# Fitting an antibody Fv to an XRE family regulator

The surface this antibody covers is largely helical, with charged side chains beside small hydrophobic patches and glycines that leave the backbone accessible. It belongs to an XRE family transcriptional regulator from Actinomycetes, and the sequence may represent just one domain of that protein.

Target sequence: MRRVREQHGVDRRQLADRIGRHISSIQRWEYGHKTPLLGTIGEIADALGVDYTELITRTDKAGGVE

Starting Fv: VH: EVQLQQSGAELVRAGSSVKMSCKASGYTFTYYPMNWVKQRPGQGLEWIGYIFTDDGNTKYNEKFKGKTTLTVDKSSSTAYMQLRSLTSEDSAVYFCARRGPGGGGPGFAYWGQGTTLTVSS VL: DIQMTQTTSSLSASLGDRVTISCRASQDVVIFLNWYQQKPDGTVSLLIYYISNLASGVPSRFSGSGSGTDYSLTISNLEQEDIATYFCQQTGKSPRTFGGGTKLEIK

Structure prediction before any mutation:
Amino acid sequence: MRRVREQHGVDRRQLADRIGRHISSIQRWEYGHKTPLLGTIGEIADALGVDYTELITRTDKAGGVE
Amino acid sequence: EVQLQQSGAELVRAGSSVKMSCKASGYTFTYYPMNWVKQRPGQGLEWIGYIFTDDGNTKYNEKFKGKTTLTVDKSSSTAYMQLRSLTSEDSAVYFCARRGPGGGGPGFAYWGQGTTLTVSS
Amino acid sequence: DIQMTQTTSSLSASLGDRVTISCRASQDVVIFLNWYQQKPDGTVSLLIYYISNLASGVPSRFSGSGSGTDYSLTISNLEQEDIATYFCQQTGKSPRTFGGGTKLEIK
């Protein structure tokens, strides 16, 4: 997530605003303290202008919709 | 209440350009990208692209690159779509649409009323 | 591009019927499948997002289901206000694509 966000020139506050989340949520996801659900990954992808698959590694797959 | 108010119907000649607007109200304009969708008469819907209203960056469906230019005016909370080199294939209804709030996914929860474009020869 | 196919372009049903509208994707869309309603006056609204979640204000007689490449919208107990064209949409892969629509008429 951090690498893709930075590659697209989006800082954490800008991403937080675009998805309607607190900046601390972005930080917890990027530091690996919390894993977002697949639906949230879809919102982040929309907010970065990328396909959701660019945000998923083989070990980070989420299995639910929230 | 979120509202997307689009500009009125346009009748234009082939070869010209047109610029239509989508005025947003009831939310923080810069928090949500603005999507644009084309619907030809009796046809389905085509996604044109979207513009990030905070910084003006765009993402286009490749089919519409070269035809369309998306812009925003943050001071008036208004998104614009310009279509150039108009042909009869551009005659359609054009919608602006915004995704739902956080947790609601990337589905287009709010739609403008549509702007009808008729291109005459 | 992911092609979304609604093979039934129009459909007639009676008030009170249970109606199912199908949508097929050319690739697995995982959870990124939405449904829209377009009323005869041209007004478009979101019905369902992420396969099965009802959008705000949508009556519970609407439901969505499916997985992989095959998806359905179901309307139980059809009402007069449900006269509309229904579109599926995938948003998982750019460009975002819609099905061709299914026009629902009441007879």
């Amino acid at each position: 997530m951090r690498r893709v966000r930075e590659q697209h020139g989006v800082d954490r506050r800008q991403l937080a605003d675009r998805i309607g989340r607190h900046i601390s949520s972005i930080q917890r996801w990027e530091y690996g303290h919390k894993t977002p659900l697949l639906g949230t990954i879809g919102e982040i992808a929309d907010a970065l202008g990328v396909d959701y698959t660019e945000l998923i590694t083989r070990t980070d797959k989420a299995g639910g919709v929230e | 209440e979120v509202q997307l108010q689009q500009s009125g119907a346009e009748l234009v000649r082939a070869g010209s350009s047109v610029k239509m607007s989508c005025k947003a109200s009831g939310y923080t304009f810069t928090y949500y990208p603005m999507n644009w969708v084309k619907q030809r008469p009796g046809q389905g819907l085509e996604w044109i692209g979207y513009i990030f209203t905070d910084d003006g960056n765009t993402k286009y469906n490749e089919k519409f690159k070269g035809k369309t230019t998306l812009t925003v005016d943050k001071s008036s909370s208004t998104a614009y779509m310009q279509l150039r080199s108009l042909t009869s294939e551009d005659s359609a209804v054009y919608f602006c649409a915004r995704r739902g709030p956080g947790g609601g996914g990337p589905g287009f929860a709010y739609w403008g009323q549509g702007t009808t474009l008729t291109v005459s020869s | 591009d992911i092609q979304m196919t609604q093979t039934t372009s129009s459909l007639s049903a009676s008030l009170g019927d249970r109606v199912t509208i199908s949508c097929r994707a050319s690739q697995d869309v995982v959870i990124f499948l939405n449904w829209y309603q377009q009323k005869p006056d041209g007004t478009v609204s979101l019905l369902i997002y992420y396969i099965s979640n009802l959008a705000s204000g949508v009556p519970s007689r609407f439901s969505g289901s499916g997985s992989g490449t095959d998806y359905s919208l179901t309307i139980s107990n059809l009402e007069q206000e449900d006269i509309a064209t229904y579109f599926c949409q995938q948003t998982g892969k750019s460009p975002r694509t819609f099905g061709g629509g299914t026009k629902l008429e009441i007879k």

Numbering runs sequentially along each chain. Binder residues carry a VH or VL prefix, and residues without one belong to the target. At the outset, CDR-H2 lies against Q14, R18 and the stretch from D46 to G49, CDR-H3 reaches R18, E43 and D46, and the light chain covers L38, G39, G42, D46, D51 and Y52. All structures and effects described here are computed predictions, plausible but untested by experiment.

## 1. VH D55N

VH D55, in CDR-H2, hydrogen-bonds to Q14 and forms a salt bridge with R18. As a result of the substitution, predicted affinity decreases, and the starting design remains the running best. The mutant has no reliable pose, but losing the charge opposite R18 is a plausible cost in this background.

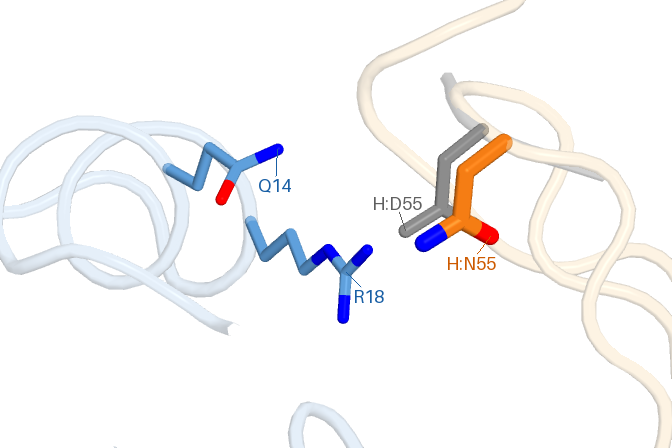
VH D55N beside Q14 and R18, with the old side chain gray, the new one orange and target residues blue. These views use one predicted model apiece and draw its polar contacts as dashes; the text goes by what most predictions agree on, which may be fewer bonds.

## 2. VL F32R

The ring of VL F32, in CDR-L1, rests against L38, G42 and Y52. Computed against the running best, arginine here is strongly negative for binding and is dropped. The complex cannot be placed with confidence; presumably a flexible, charged side chain is a poor replacement for a ring on this nonpolar patch.

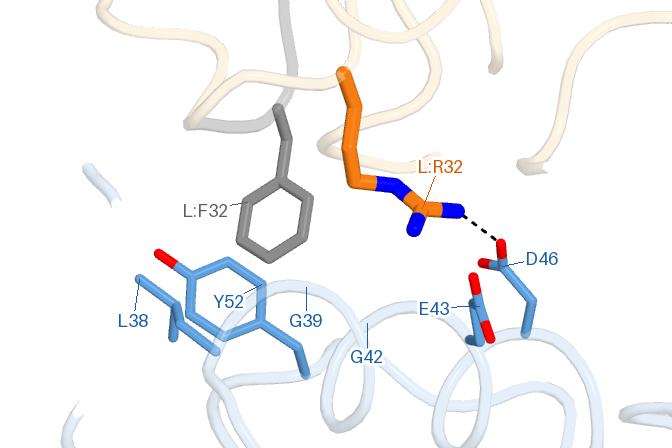
VL F32R with target residues including L38, G42 and Y52.

## 3. VH F52S and VH P106S

VH F52 in CDR-H2 lies across R18, A47 and G49, while VH P106 in CDR-H3 sits against D46. The double mutant may well bind far less tightly than the running best, and is not kept. No dependable pose emerges. Serine offers little packing surface and could loosen CDR-H3, but the two effects cannot be separated.

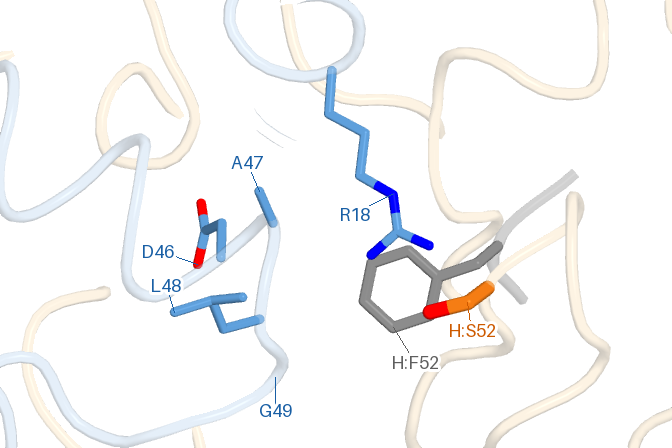
VH F52S with R18 and the target stretch from D46 to G49.

## 4. VH G103F and VL I31S

VH G103 in CDR-H3 hydrogen-bonds to E43 through its backbone, and VL I31 in CDR-L1 leans on L38. This mutant's engagement with the target is predicted to fade, so the running best stands. Its geometry is uncertain. Phenylalanine may distort the glycine-rich loop, serine may give up useful hydrophobic contact, or both.

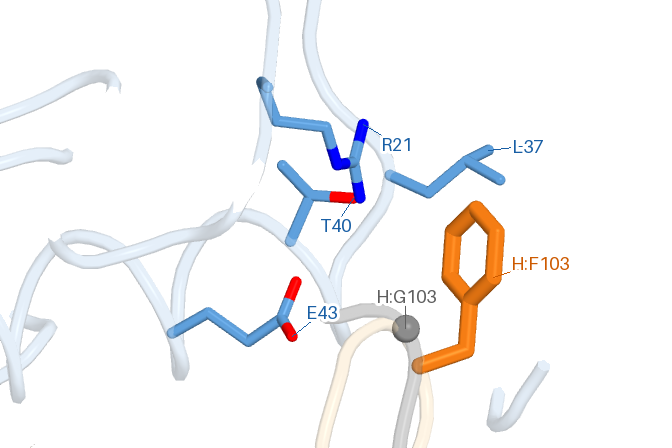
VH G103F with target residues R21, L37, T40 and E43.

## 5. VH D55E and VL Y50F

VH D55 engages Q14 and R18, while VL Y50 in CDR-L2 covers G39 and hydrogen-bonds to its backbone. In the modelled complex, the pair is an affinity-reducing change and is discarded. VH E55 keeps the bond to Q14 but loses the salt bridge, and VL F50 keeps the packing but has no hydroxyl to bond with. Either polar loss could explain the decline, conservative though both substitutions look.

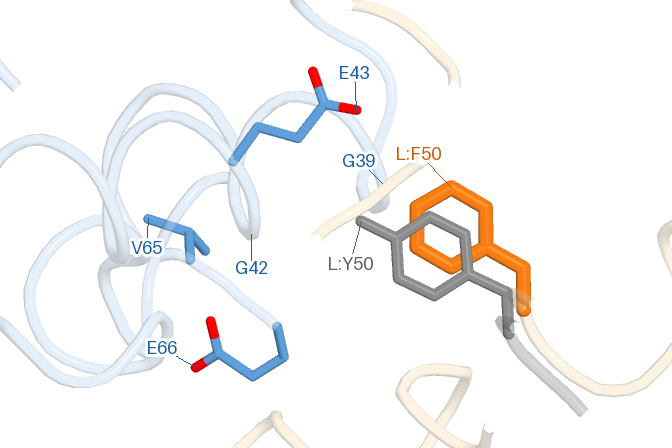
VL Y50F with target residues including G39, G42 and E43.

## 6. VH D55Y and VH K59H

Both positions are in CDR-H2, where VH D55 pairs with Q14 and R18 and VH K59 only grazes G49. This binder is expected to bind much less avidly than the running best, and is set aside. Without a trustworthy pose, the cause stays open, although a bulky neutral ring could not reproduce the charge pairing with R18.

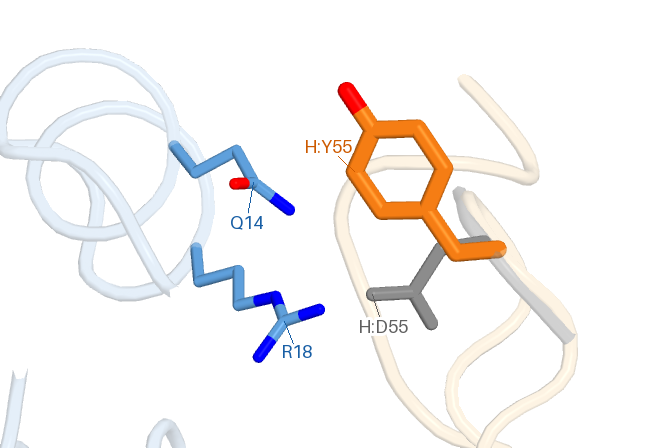
VH D55Y beside target residues Q14 and R18.

## 7. VH G105R and VL V30I

The backbone of VH G105 in CDR-H3 bonds to E43, and VL V30 in CDR-L1 brushes L38 and Y52. With these substitutions, predicted affinity decreases, and neither is kept. VL I30 remains marginal, while VH R105 scarcely meets E43. D46 also loses its salt bridge to VH R99 and its packing against VH P106, which suggests a wider disturbance of CDR-H3.

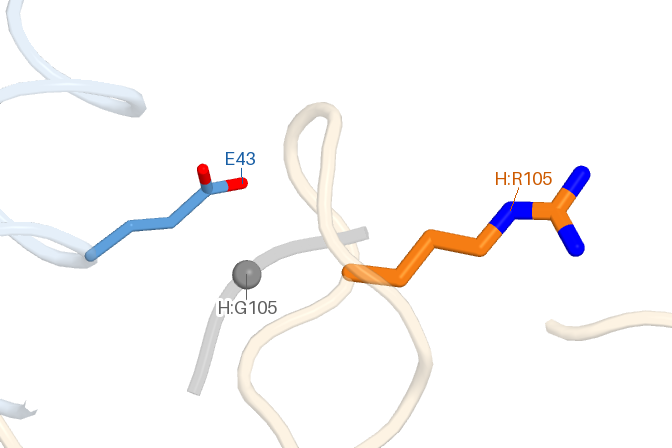
VH G105R beside target residue E43.

## 8. VH D55N and VL S94I

VH D55 contacts Q14 and R18, and VL S94 in CDR-L3 makes a backbone hydrogen bond to D51. The computed outcome is positive for binding, and the double mutant becomes the running best.

VL I94 keeps the backbone bond and adds packing against G49 and V50. VH N55 makes only slight contact with Q14 and R18, and VH D54 loses its bond to Q14. Elsewhere, VH Y50 gains contact with G49, VL V30 settles against Y52, and VH R99 forms a salt bridge with E43. Since VH D55N alone is unfavorable, the gain points to VL S94I, probably through its added nonpolar surface.

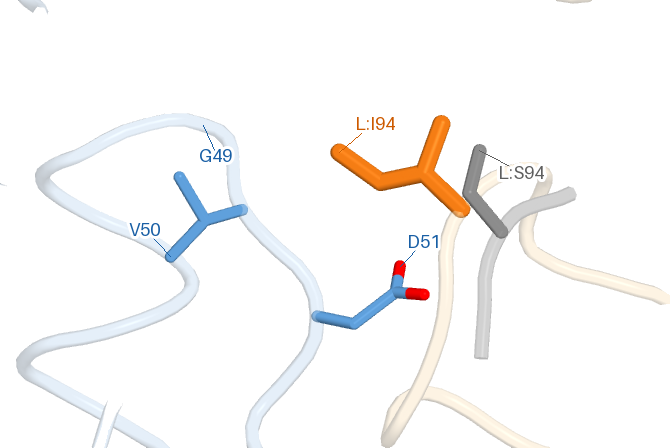
VL S94I with target residues G49, V50 and D51.

## 9. VL I94Y

VL I94 lies against G49 and V50, its backbone bonded to D51. Taken alone, the tyrosine mutant is predicted to bind less tightly than the running best, so isoleucine stays. Tyrosine retains those contacts, and VH Y50 gains a bond to the G49 backbone. However, VH F52 loses its packing with G49, VL K93 its packing with Y52, and VH R99 its salt bridge with E43. The larger ring may be accommodated at the expense of the surrounding interface.

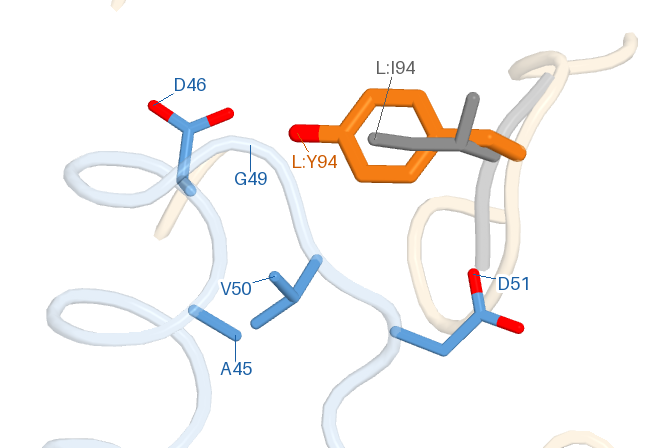
VL I94Y with target residues A45, D46, G49, V50 and D51.

## 10. VH P33S and VL I94L

VH P33 in CDR-H1 just reaches D46, while VL I94 contacts G49, V50 and D51. Modelled engagement with the target intensifies, and both substitutions enter the running best. VH S33 and VL L94 make essentially the same contacts as their predecessors, and the salt bridge from VH R99 to E43 disappears. The contacts do not explain the gain, and neither substitution can take sole credit.

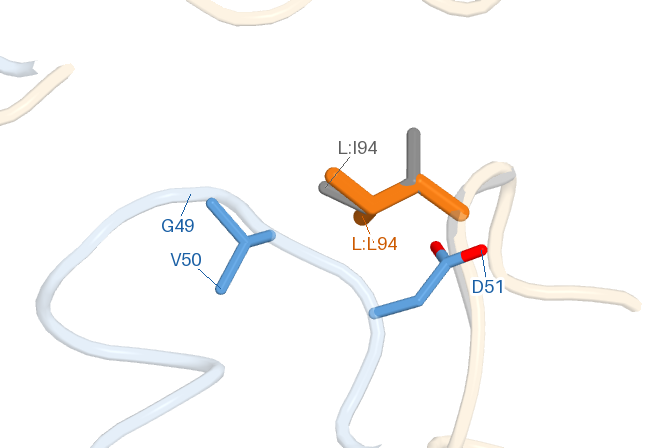
VL I94L with target residues G49, V50 and D51.

## 11. VL I31N

VL I31 makes a hydrophobic contact with L38. In the predicted complex, asparagine is an affinity-reducing change and is not adopted. VL N31 only skims L38. The two side chains are similar in size, so the likely problem is offering a polar amide to a leucine.

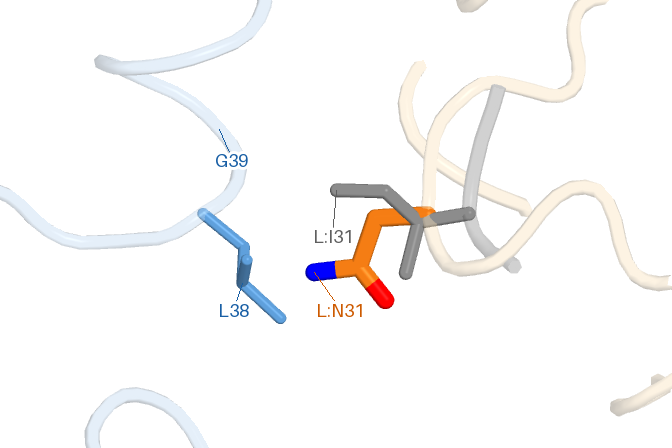
VL I31N beside target residues L38 and G39.

## 12. VH G102T

VH G102, in CDR-H3, has only glancing contact with I19 and E43. With threonine here, the binder is expected to bind more avidly than the running best, and takes its place. VH T102 hydrogen-bonds to the I19 backbone and rests against R21. A small side chain with both a hydroxyl and a methyl group seems well suited to surface that glycine leaves unused.

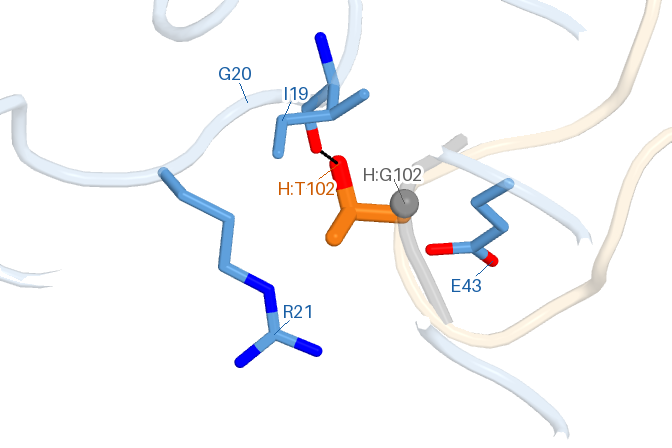
VH G102T with target residues I19, G20, R21 and E43.

## 13. VL R96Y

VL R96, in CDR-L3, forms a salt bridge with D46. As a result of the substitution, predicted affinity drops sharply, and arginine is retained. The mutant finds no convincing pose. Tyrosine cannot balance the charge of D46, which probably matters for a carboxylate so closely surrounded by the binder.

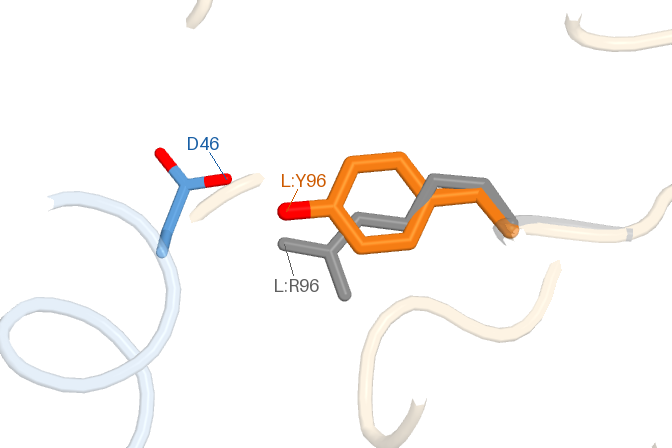
VL R96Y beside D46, with the mutant laid onto the earlier design's pose.

## 14. VH F52M and VH T102G

VH F52 covers R18, A47 and G49, and VH T102 engages the I19 backbone and R21. Computed against the running best, the pair is strongly negative for binding and is rejected. The new contacts are uncertain. Reverting to glycine undoes an earlier gain, and flexible methionine may add to the cost, though its share is unknown.

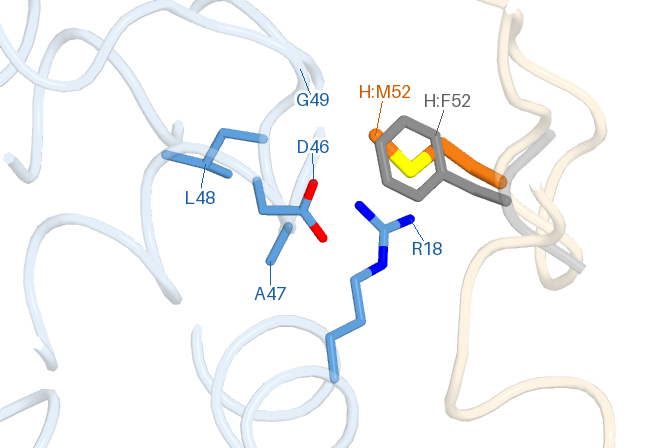
VH F52M with target residues including R18, A47 and G49.

## 15. VH F52L and VL Y50D

VH F52 sits over R18, A47 and G49, while VL Y50 lies on G39 and bonds to its backbone. The prediction is that this mutant binds far less tightly than the running best, so both rings stay. VH L52 merely grazes R18, D46 and A47, and VL D50 makes no persistent contact. VL L94 also loses its packing with G49, although VH Y50 gains a bond to that residue's backbone. Lost aromatic packing at either site, or both, is the likely cause.

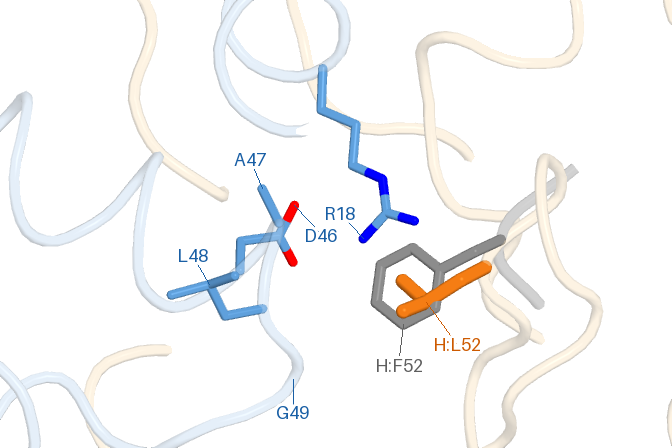
VH F52L with R18 and the target stretch from D46 to G49.

## 16. VH R99K

In the running best, VH R99 of CDR-H3 hydrogen-bonds to the R18 backbone. Predicted engagement remains about steady with lysine, and the running best is unchanged. VH K99 touches R18 and D46 only lightly, suggesting that the bond is dispensable, at least when the positive charge is preserved.

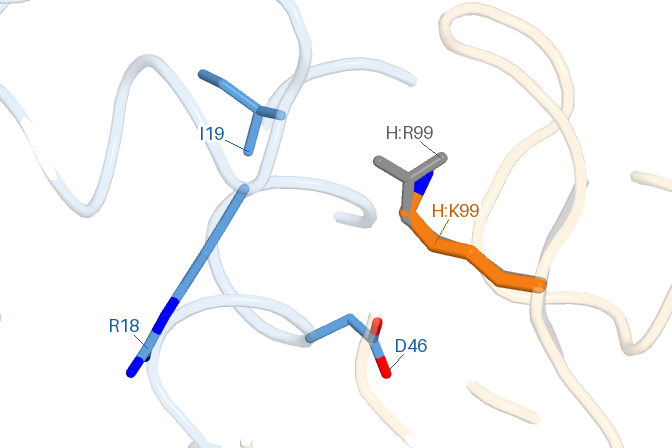
VH R99K with target residues R18, I19 and D46.

## 17. VL V30E and VL Y50K

VL V30 rests against Y52, and VL Y50 holds G39 through packing and a bond to its backbone. In the modelled complex, the pair is roughly affinity-neutral and is not carried forward. VL E30 lies against L38 and Y52 and forms a salt bridge with K61, while VL K50 trades G39 for a salt bridge with E66. The new pairings may just offset the lost tyrosine contacts, since charges near a chain terminus are often well solvated and contribute little.

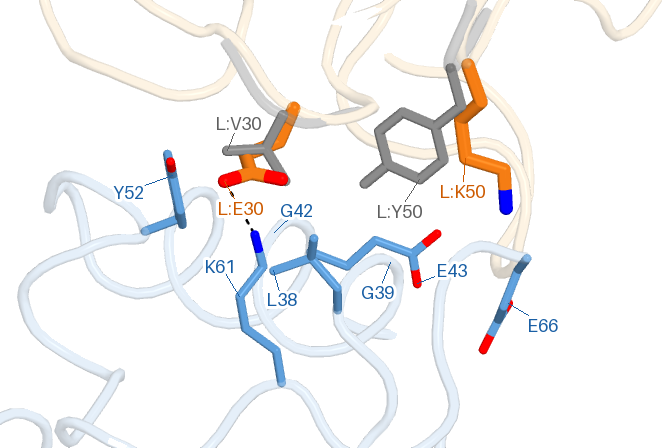
VL V30E and VL Y50K with target residues including L38, G39, Y52, K61 and E66.

## The final design and what the target wants

The best design overall is mutant 12, which carries VH P33S, VH D55N, VH G102T and VL S94L relative to the start. It is predicted to bind far better than the starting Fv, with a confidently modelled interface.

Final Fv: VH: EVQLQQSGAELVRAGSSVKMSCKASGYTFTYYSMNWVKQRPGQGLEWIGYIFTDNGNTKYNEKFKGKTTLTVDKSSSTAYMQLRSLTSEDSAVYFCARRGPTGGGPGFAYWGQGTTLTVSS VL: DIQMTQTTSSLSASLGDRVTISCRASQDVVIFLNWYQQKPDGTVSLLIYYISNLASGVPSRFSGSGSGTDYSLTISNLEQEDIATYFCQQTGKLPRTFGGGTKLEIK

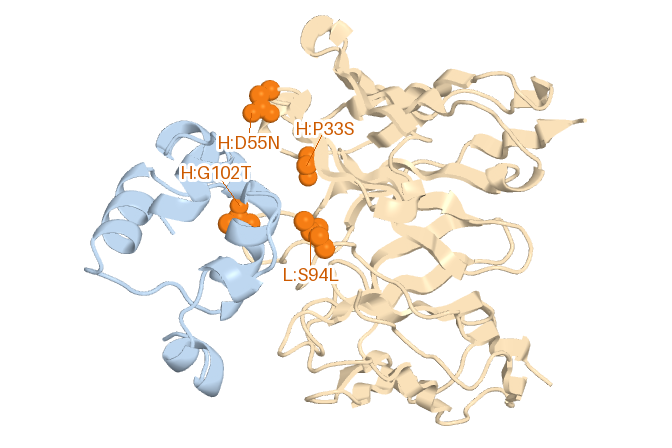
The final complex, with the target pale blue, the binder pale orange and side chains that differ from the start shown as orange spheres.

The predictions favor a binder that satisfies the target's acidic residues and packs closely around them. D46 takes a positive partner in VL R96, with VH Y50 and VH P106 alongside, while E43 is held by the backbone of VH G103, VH G104 and VH G105. The patch formed by L38, G42 and Y52 prefers the nonpolar VL I31 and VL F32. Aromatic rings at VH F52 and VL Y50 also look worth keeping, although both are only ever replaced alongside another substitution.

The favored additions are modest in size: a branched aliphatic side chain at VL 94 against G49 and V50, and threonine at VH 102 against I19 and R21. R18 finishes with a salt bridge to VH D54 and a hydrogen bond to VH N55, though that asparagine is unfavorable when introduced alone. VH 99 accepts either arginine or lysine.

The predictions argue against polar replacements at VL 31 and VL 32, tyrosine at VL 94 or VL 96, and, less certainly, bulky side chains on the glycines that hold E43. Extra salt bridges to the target's C-terminal end bring no net predicted gain when the contact with G39 is given up for them.